Designing a minibinder against a Kyanoviridae glutaredoxin

The target was a glutaredoxin from Kyanoviridae: MQNNMDIVMYSIPGCKYCLHAKELFRRAKVDYEHYVVGKDLTKTDLLEKYPLAHGYPYIVIDGEPIVGGLVETAKLFVQKGLVSSKS

The starting design was a 93-residue helical minibinder: GFSEKLKERFRKILKERSFQKELKAYLKGMSEKDAKEFMLEIFSRIFKILLKKDPEASSDSLKSFEKGFDSFFDHFLKNGGNLDEAAFDLLLN

The predicted pose of the binder on its target:
């Protein structure tokens, strides 16, 4: 069982930083759910659930949106020892 | 005015713990001017979503919201950045 973080990422098609987020999660060996706005849900569906969403990837960990998205998630993972800055 | 249904839905969104936590995180380190602009943008976005769902909504409801925002924001600052019932009353009349 991977650790207890419940990770959800919302993306759009063609989002380059979303590819970087997938790599981060792969390196950290964490499970995550991935939903694509425009395929799996509408933007309105996302905004009804997370009214402050305004950029992609929009990352939510344990029900808490990560303000700063990919960059702040990566910092959090380094702080937790899940990934190394030398990778 | 605003319908009571719209007011209730708006309050419910703003009272969510996760929403308030995320909002505070965005506001951290912002100037007063930047915080005001950001909050107006976000609250207007929420209001527009709710207006679409309200069959009694008029086109002037958004303008009424924007006119009340200055008084709301002044109270918000004086109240230490907290969303209390007085803040909701100023915003939603």
């Amino acid at each position: 069982m991977q650790n207890n973080m419940d990770i959800v990422m919302y993306s759009i098609p063609g989002c380059k930083y979303c590819l970087h987020a997938k790599e981060l999660f792969r390196r950290a060996k964490v499970d995550y759910e991935h939903y694509v706005v425009g395929k799996d849900l509408t933007k309105t569906d996302l905004l009804e659930k997370y009214p402050l969403a305004h950029g992609y990837p929009y990352i939510v960990i344990d029900g808490e949106p990560i303000v700063g998205g990919l960059v702040e998630t990566a910092k959090l993972f380094v702080q937790k020892g899940l990934v190394s800055s030398k990778s | 005015g605003f319908s009571e249904k719209l007011k209730e839905r708006f309050r419910k969104i703003l009272k969510e713990r996760s929403f308030q936590k995320e909002l505070k995180a965005y506001l951290k380190g912002m100037s007063e001017k930047d915080a005001k602009e950001f909050m107006l943008e976000i609250f207007s976005r929420i209001f527009k979503i709710l207006l679409k769902k309200d069959p009694e909504a008029s086109s002037d409801s958004l303008k009424s919201f924007e006119k009340g925002f200055d008084s709301f924001f002044d109270h918000f600052l004086k109240n230490g950045g907290n969303l209390d019932e007085a803040a909701f009353d100023l915003l939603l009349n």

The site comprised the target's helical Thr44, Leu47 and Glu48, strand residue Tyr58, and loop residues Pro51 to His54, Gly63 to Pro65, and Val67. The binder met it with its second and third helices, gathering several side chains around the target's Leu52.

All structures and outcomes here were computed, and none was checked by experiment. Each design was made from, and compared with, the best so far, called the working design. Swaps always refer to binder residues.

The first design combined F19D, E22Q and R45K, and the modelled interface deteriorated. No reliable pose emerged. The binder's Phe19 had rested on the target's Leu52, its Glu22 had hydrogen-bonded to Tyr58, and its Arg45 had bonded to the backbone of Pro51 and Ala53. Placing a charge against leucine was one plausible cost.

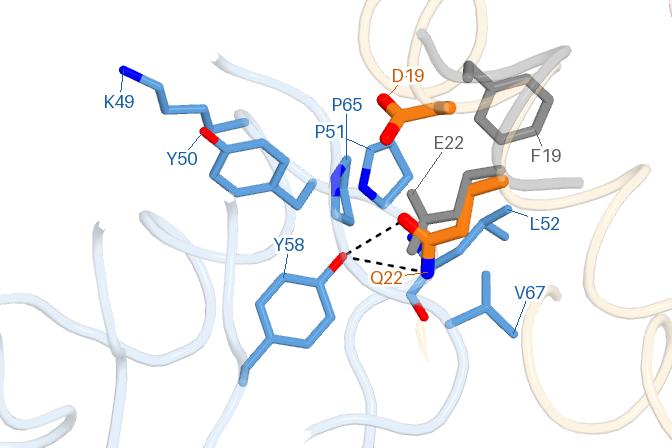
E22Q and F19D near the target's Pro51, Leu52 and Tyr58, with old side chains gray, new ones orange and target residues blue. These views use one predicted model apiece and draw its polar contacts as dashes; some don't hold up in repeat predictions, and the text doesn't count them.

With E22I, L23T and I49V, the modelled interface deteriorated, leaving the binder's placement uncertain. Isoleucine could not supply Glu22's hydrogen bond, while the other swaps shortened side chains that had touched the target's Leu52 (from position 23) and Leu47 and Glu48 (from 49). Any of these could have mattered.

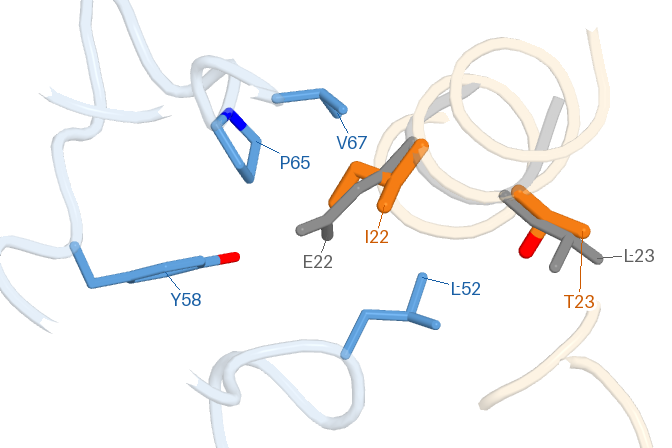
E22I and L23T, overlaid on the earlier pose, near the target's Leu52 and Tyr58.

Next came L23F, R45K and K53F, which made the modelled interface deteriorate. Without a dependable pose, the cause stayed open. Phenylalanine could not replace the salt bridge from the binder's Lys53 to the target's Glu48, and lysine lacked the branched tip with which Arg45 could engage backbone oxygens.

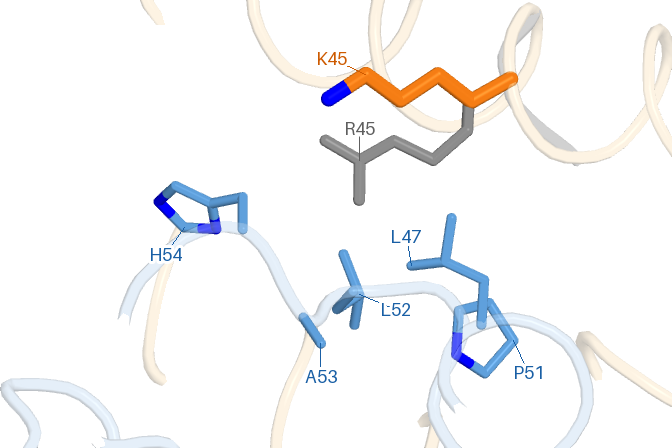
R45K, overlaid on the earlier pose, near the target's Leu47, Pro51 and Ala53.

Under E22D alone, the modelled interface deteriorated and no convincing pose remained. Besides bonding to Tyr58, the binder's Glu22 had lain against the target's Leu52, Pro65 and Val67. Aspartate kept the charge but was a carbon shorter, suggesting that reach mattered.

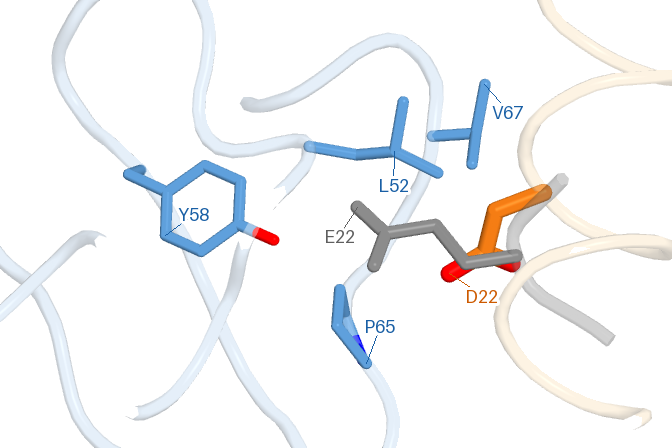
E22D beside the target's Leu52, Tyr58, Pro65 and Val67.

The modelled interface deteriorated when E22R, A25G and R45K were combined, and the pose was unresolved. Along with altering both hydrogen-bonding residues, this design removed the methyl group that the binder's Ala25 had set against the target's Val67. Glycine may also have loosened the helix.

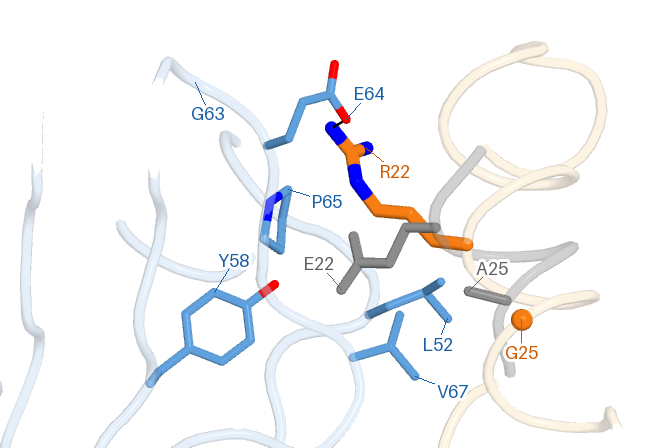
E22R and A25G near the target's Tyr58, Pro65 and Val67.

Y26Q, K33E and F38Y together caused the modelled interface to deteriorate, with no trustworthy pose. The binder's Tyr26 had covered the target's Leu52, His54 and Val67, its Phe38 had touched Leu52, and its Lys33 had lacked a steady partner. Both ring changes added polarity near Leu52, though neither was tested separately.

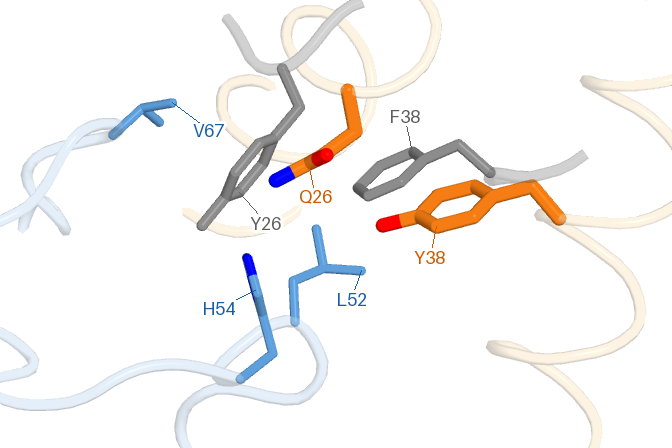
Y26Q and F38Y near the target's Leu52, His54 and Val67.

E22M was tried by itself, and the modelled interface deteriorated. The binder had no well-defined position. Methionine offered length and a nonpolar surface but no carboxylate for the target's Tyr58, so packing alone was probably insufficient here.

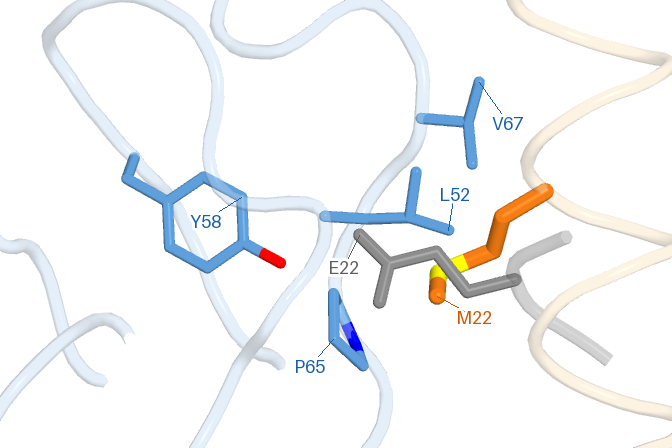
E22M beside the target's Leu52, Tyr58, Pro65 and Val67.

A design carrying E22K, L23F and R45E saw the modelled interface deteriorate and gave no credible pose. It reversed two charges and added bulk beside the target's Leu52. Glutamate at binder position 45 could not donate hydrogen bonds to backbone oxygens, one possible explanation among several.

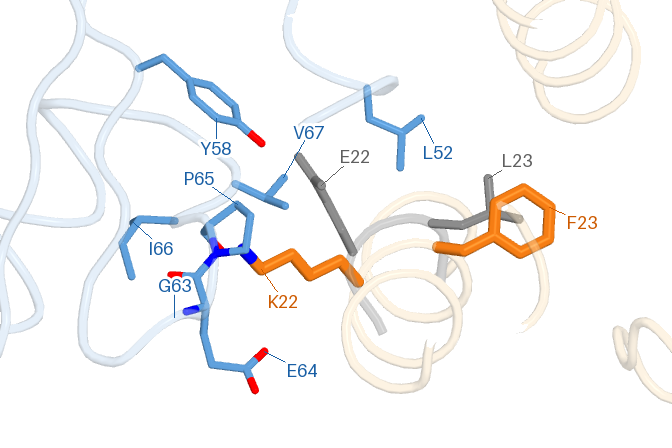
E22K and L23F, overlaid on the earlier pose, near the target's Leu52, Tyr58 and Pro65.

After E22S, F38M and R45I, the modelled interface deteriorated, and the docking was indeterminate. Serine was probably too short to reach the target's Tyr58, methionine removed a ring from beside Leu52, and isoleucine had no polar tip for the target's backbone.

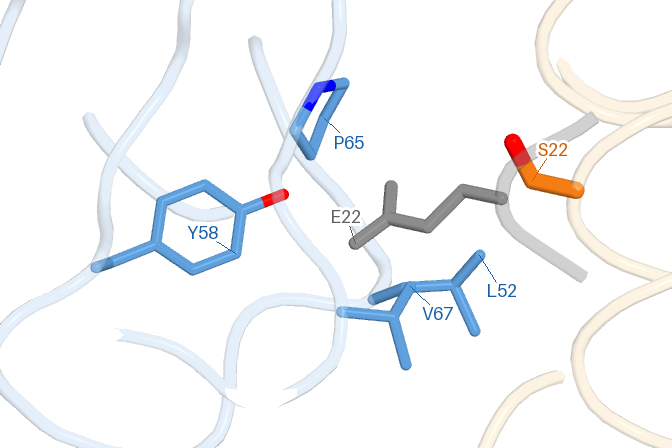
E22S, overlaid on the earlier pose, near the target's Leu52 and Tyr58.

For F19K, L23K and Y26F, the modelled interface deteriorated without yielding a reliable pose. All three original residues had touched the target's Leu52. Burying two lysines there seemed a likelier cost than losing tyrosine's hydroxyl, but the effects could not be separated.

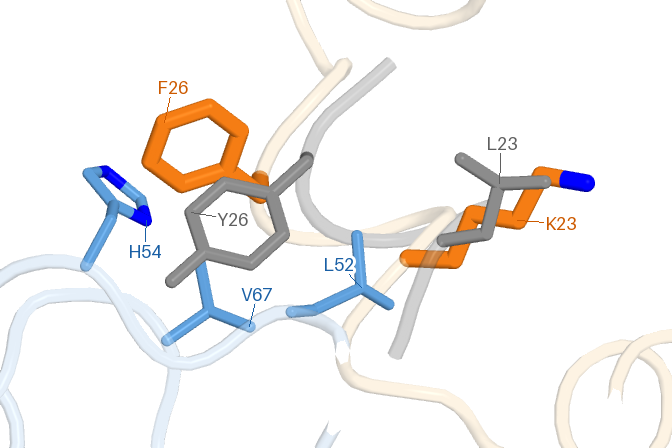
Y26F and L23K, overlaid on the earlier pose, near the target's Leu52, His54 and Val67.

With Y26R alone, the modelled interface improved. The binder's tyrosine had packed against the target's Leu52, His54 and Val67. Arginine kept the His54 contact and hydrogen-bonded to the backbone of Leu52, suggesting that a long hydrogen-bond donor suited this loop better than a ring. This became the working design.

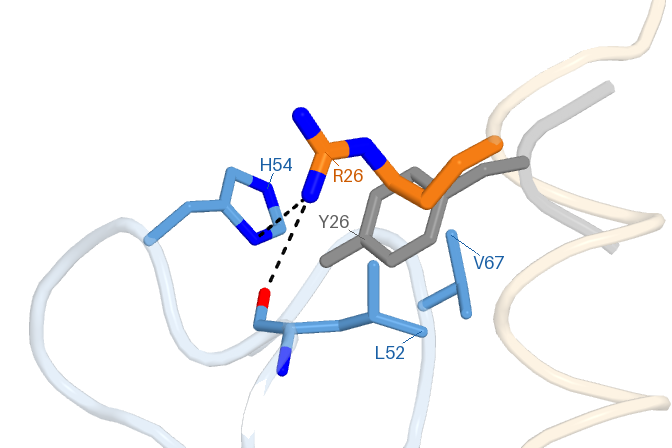
Y26R beside the target's Leu52, His54 and Val67.

Adding K21E made the modelled interface deteriorate, and no dependable pose was found. The binder's Lys21 had formed a salt bridge with the target's Glu64, so the swap presumably turned attraction into repulsion. Lysine was kept.

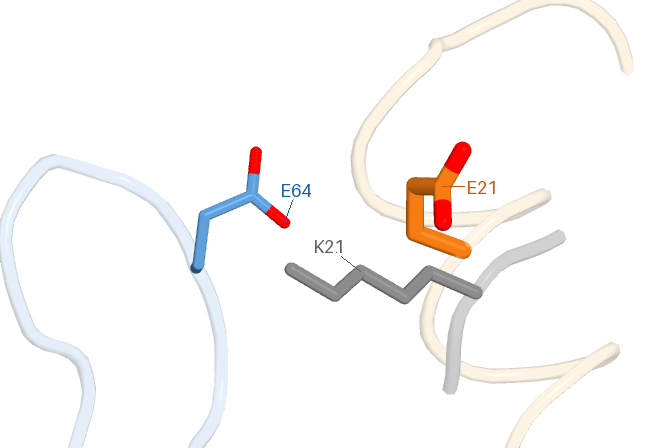
K21E beside the target's Glu64.

I46Q followed, and the modelled interface improved. Like isoleucine, glutamine rested on the target's Pro51. Nearby, the binder's Ile49 gained contact with the target's Thr44, and its Lys53 with the body of Glu48. The third helix may have settled more closely, although the contact at position 46 itself explained little. The swap joined the working design.

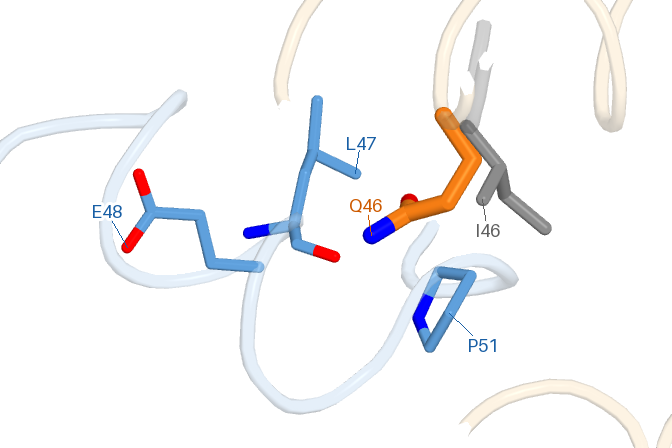
I46Q near the target's Leu47, Glu48 and Pro51.

The modelled interface improved with L14M, K21R and G68R, and all three were carried forward. The binder's Arg21 preserved the salt bridge to the target's Glu64. In the first helix, Met14 grazed the target's Pro51, where leucine had made no steady contact, and Ile13 now packed there too. The binder's Gln46 gained a hydrogen bond to the backbone of Glu48, while position 68 still had no steady partner. No single swap could be credited.

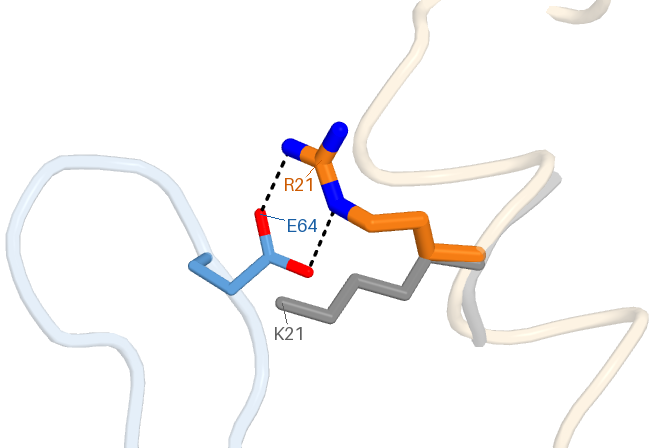
K21R beside the target's Glu64.

E8R left the modelled interface essentially unchanged and was not kept. Neither residue at this first-helix position touched the target consistently, which probably explained why reversing the charge mattered so little.

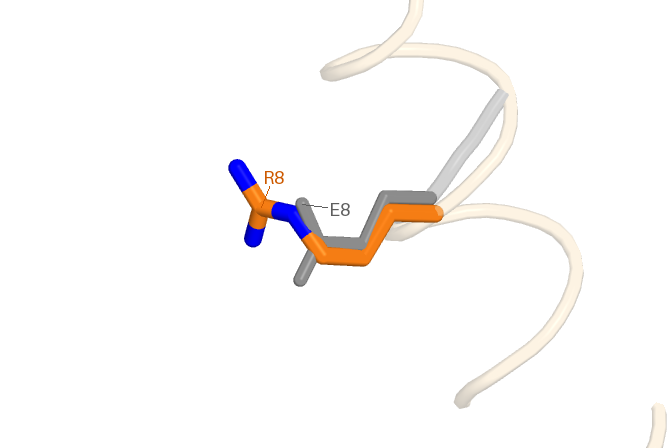
E8R, with no target residue close enough to be drawn.

When E22D was tried on the current working design, the modelled interface deteriorated sharply. Aspartate still touched the target's Leu52 and Val67 but lost Pro65 and the hydrogen bond to Tyr58. The binder's Leu23 and Ala25 also lost their packing, suggesting that glutamate's reach helped seat this stretch of helix.

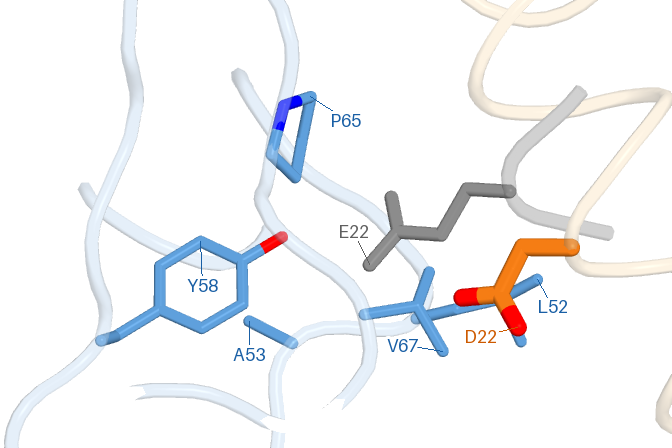
E22D near the target's Leu52, Tyr58, Pro65 and Val67.

Combining F19Y, L23F and R26K made the modelled interface deteriorate greatly. The new rings kept their predecessors' contacts. Lysine packed on the target's Leu52 and Val67 but lacked the hydrogen bonds that Arg26 by then made to His54 and the Leu52 backbone. The binder's Phe38 and Gln46 lost their contacts, although Arg45 gained a backbone bond to Ala53. Lost bonding or crowding could each have contributed.

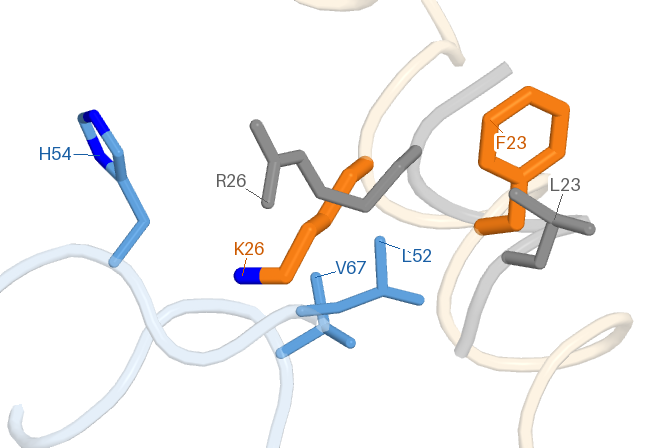
R26K and L23F near the target's Leu52, His54 and Val67.

On its own, L23Q caused the modelled interface to deteriorate steeply. Glutamine only brushed the target's Leu52, against which leucine had packed. The binder's Gln46 also lost its backbone bond to the target's Glu48, and Lys53 its packing there. A polar amide seemed a poor fit for this hydrophobic cluster.

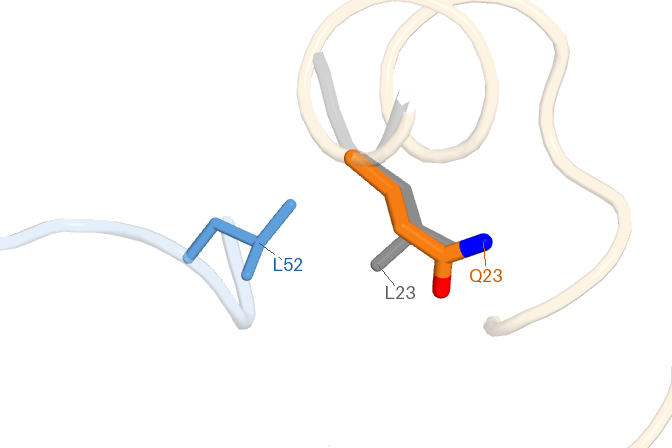
L23Q beside the target's Leu52.

With K15G, Q46T and S64E, the modelled interface improved, and all three were kept. Binder positions 15 and 64 had no steady target contact before or after. Threonine gave up glutamine's backbone bond to the target's Glu48 and only lightly touched Leu47 and Pro51, but the binder's Met14 and Ile42 now packed on Pro51. The smaller residue may have made room for them, though its effect was not isolated.

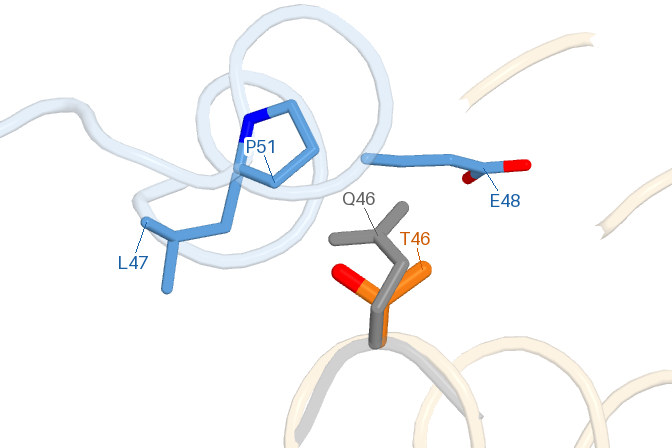
Q46T near the target's Leu47, Glu48 and Pro51.

That design was the best overall, with a confidently modelled interface far better than the starting one. It carried L14M, K15G, K21R, Y26R, I46T, S64E and G68R.

Its sequence was: GFSEKLKERFRKIMGERSFQRELKARLKGMSEKDAKEFMLEIFSRTFKILLKKDPEASSDSLKEFEKRFDSFFDHFLKNGGNLDEAAFDLLLN

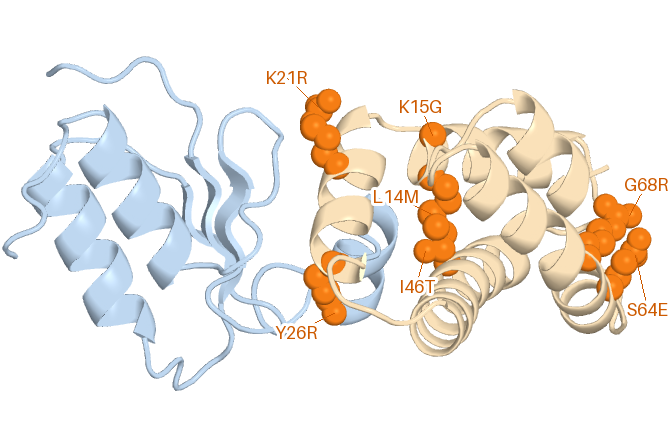
The final complex, with the target pale blue, the binder pale orange and side chains that differ from the start as orange spheres.

Taken together, the predictions favored hydrophobic cover for the target's Pro51 and Leu52, supplied by the binder's Ile13, Met14, Phe19, Leu23, Phe38 and Ile42. The binder's Ala25 covered Val67, while its Ile49 and Leu50 lay against the target's helix. Around this core, the models preferred glutamate at binder position 22 to reach Tyr58, arginine at 26 for His54 and the Leu52 backbone, and a positive residue at 21 facing the target's Glu64. Position 46 accommodated glutamine or threonine. The binder's Arg45, bonded to the Pro51 backbone, and Lys53, paired with Glu48, also stayed, though both were only ever changed alongside other residues.

The predictions argued against shortening Glu22 or removing its carboxylate, placing a polar side chain at position 23, and setting a negative charge opposite the target's Glu64.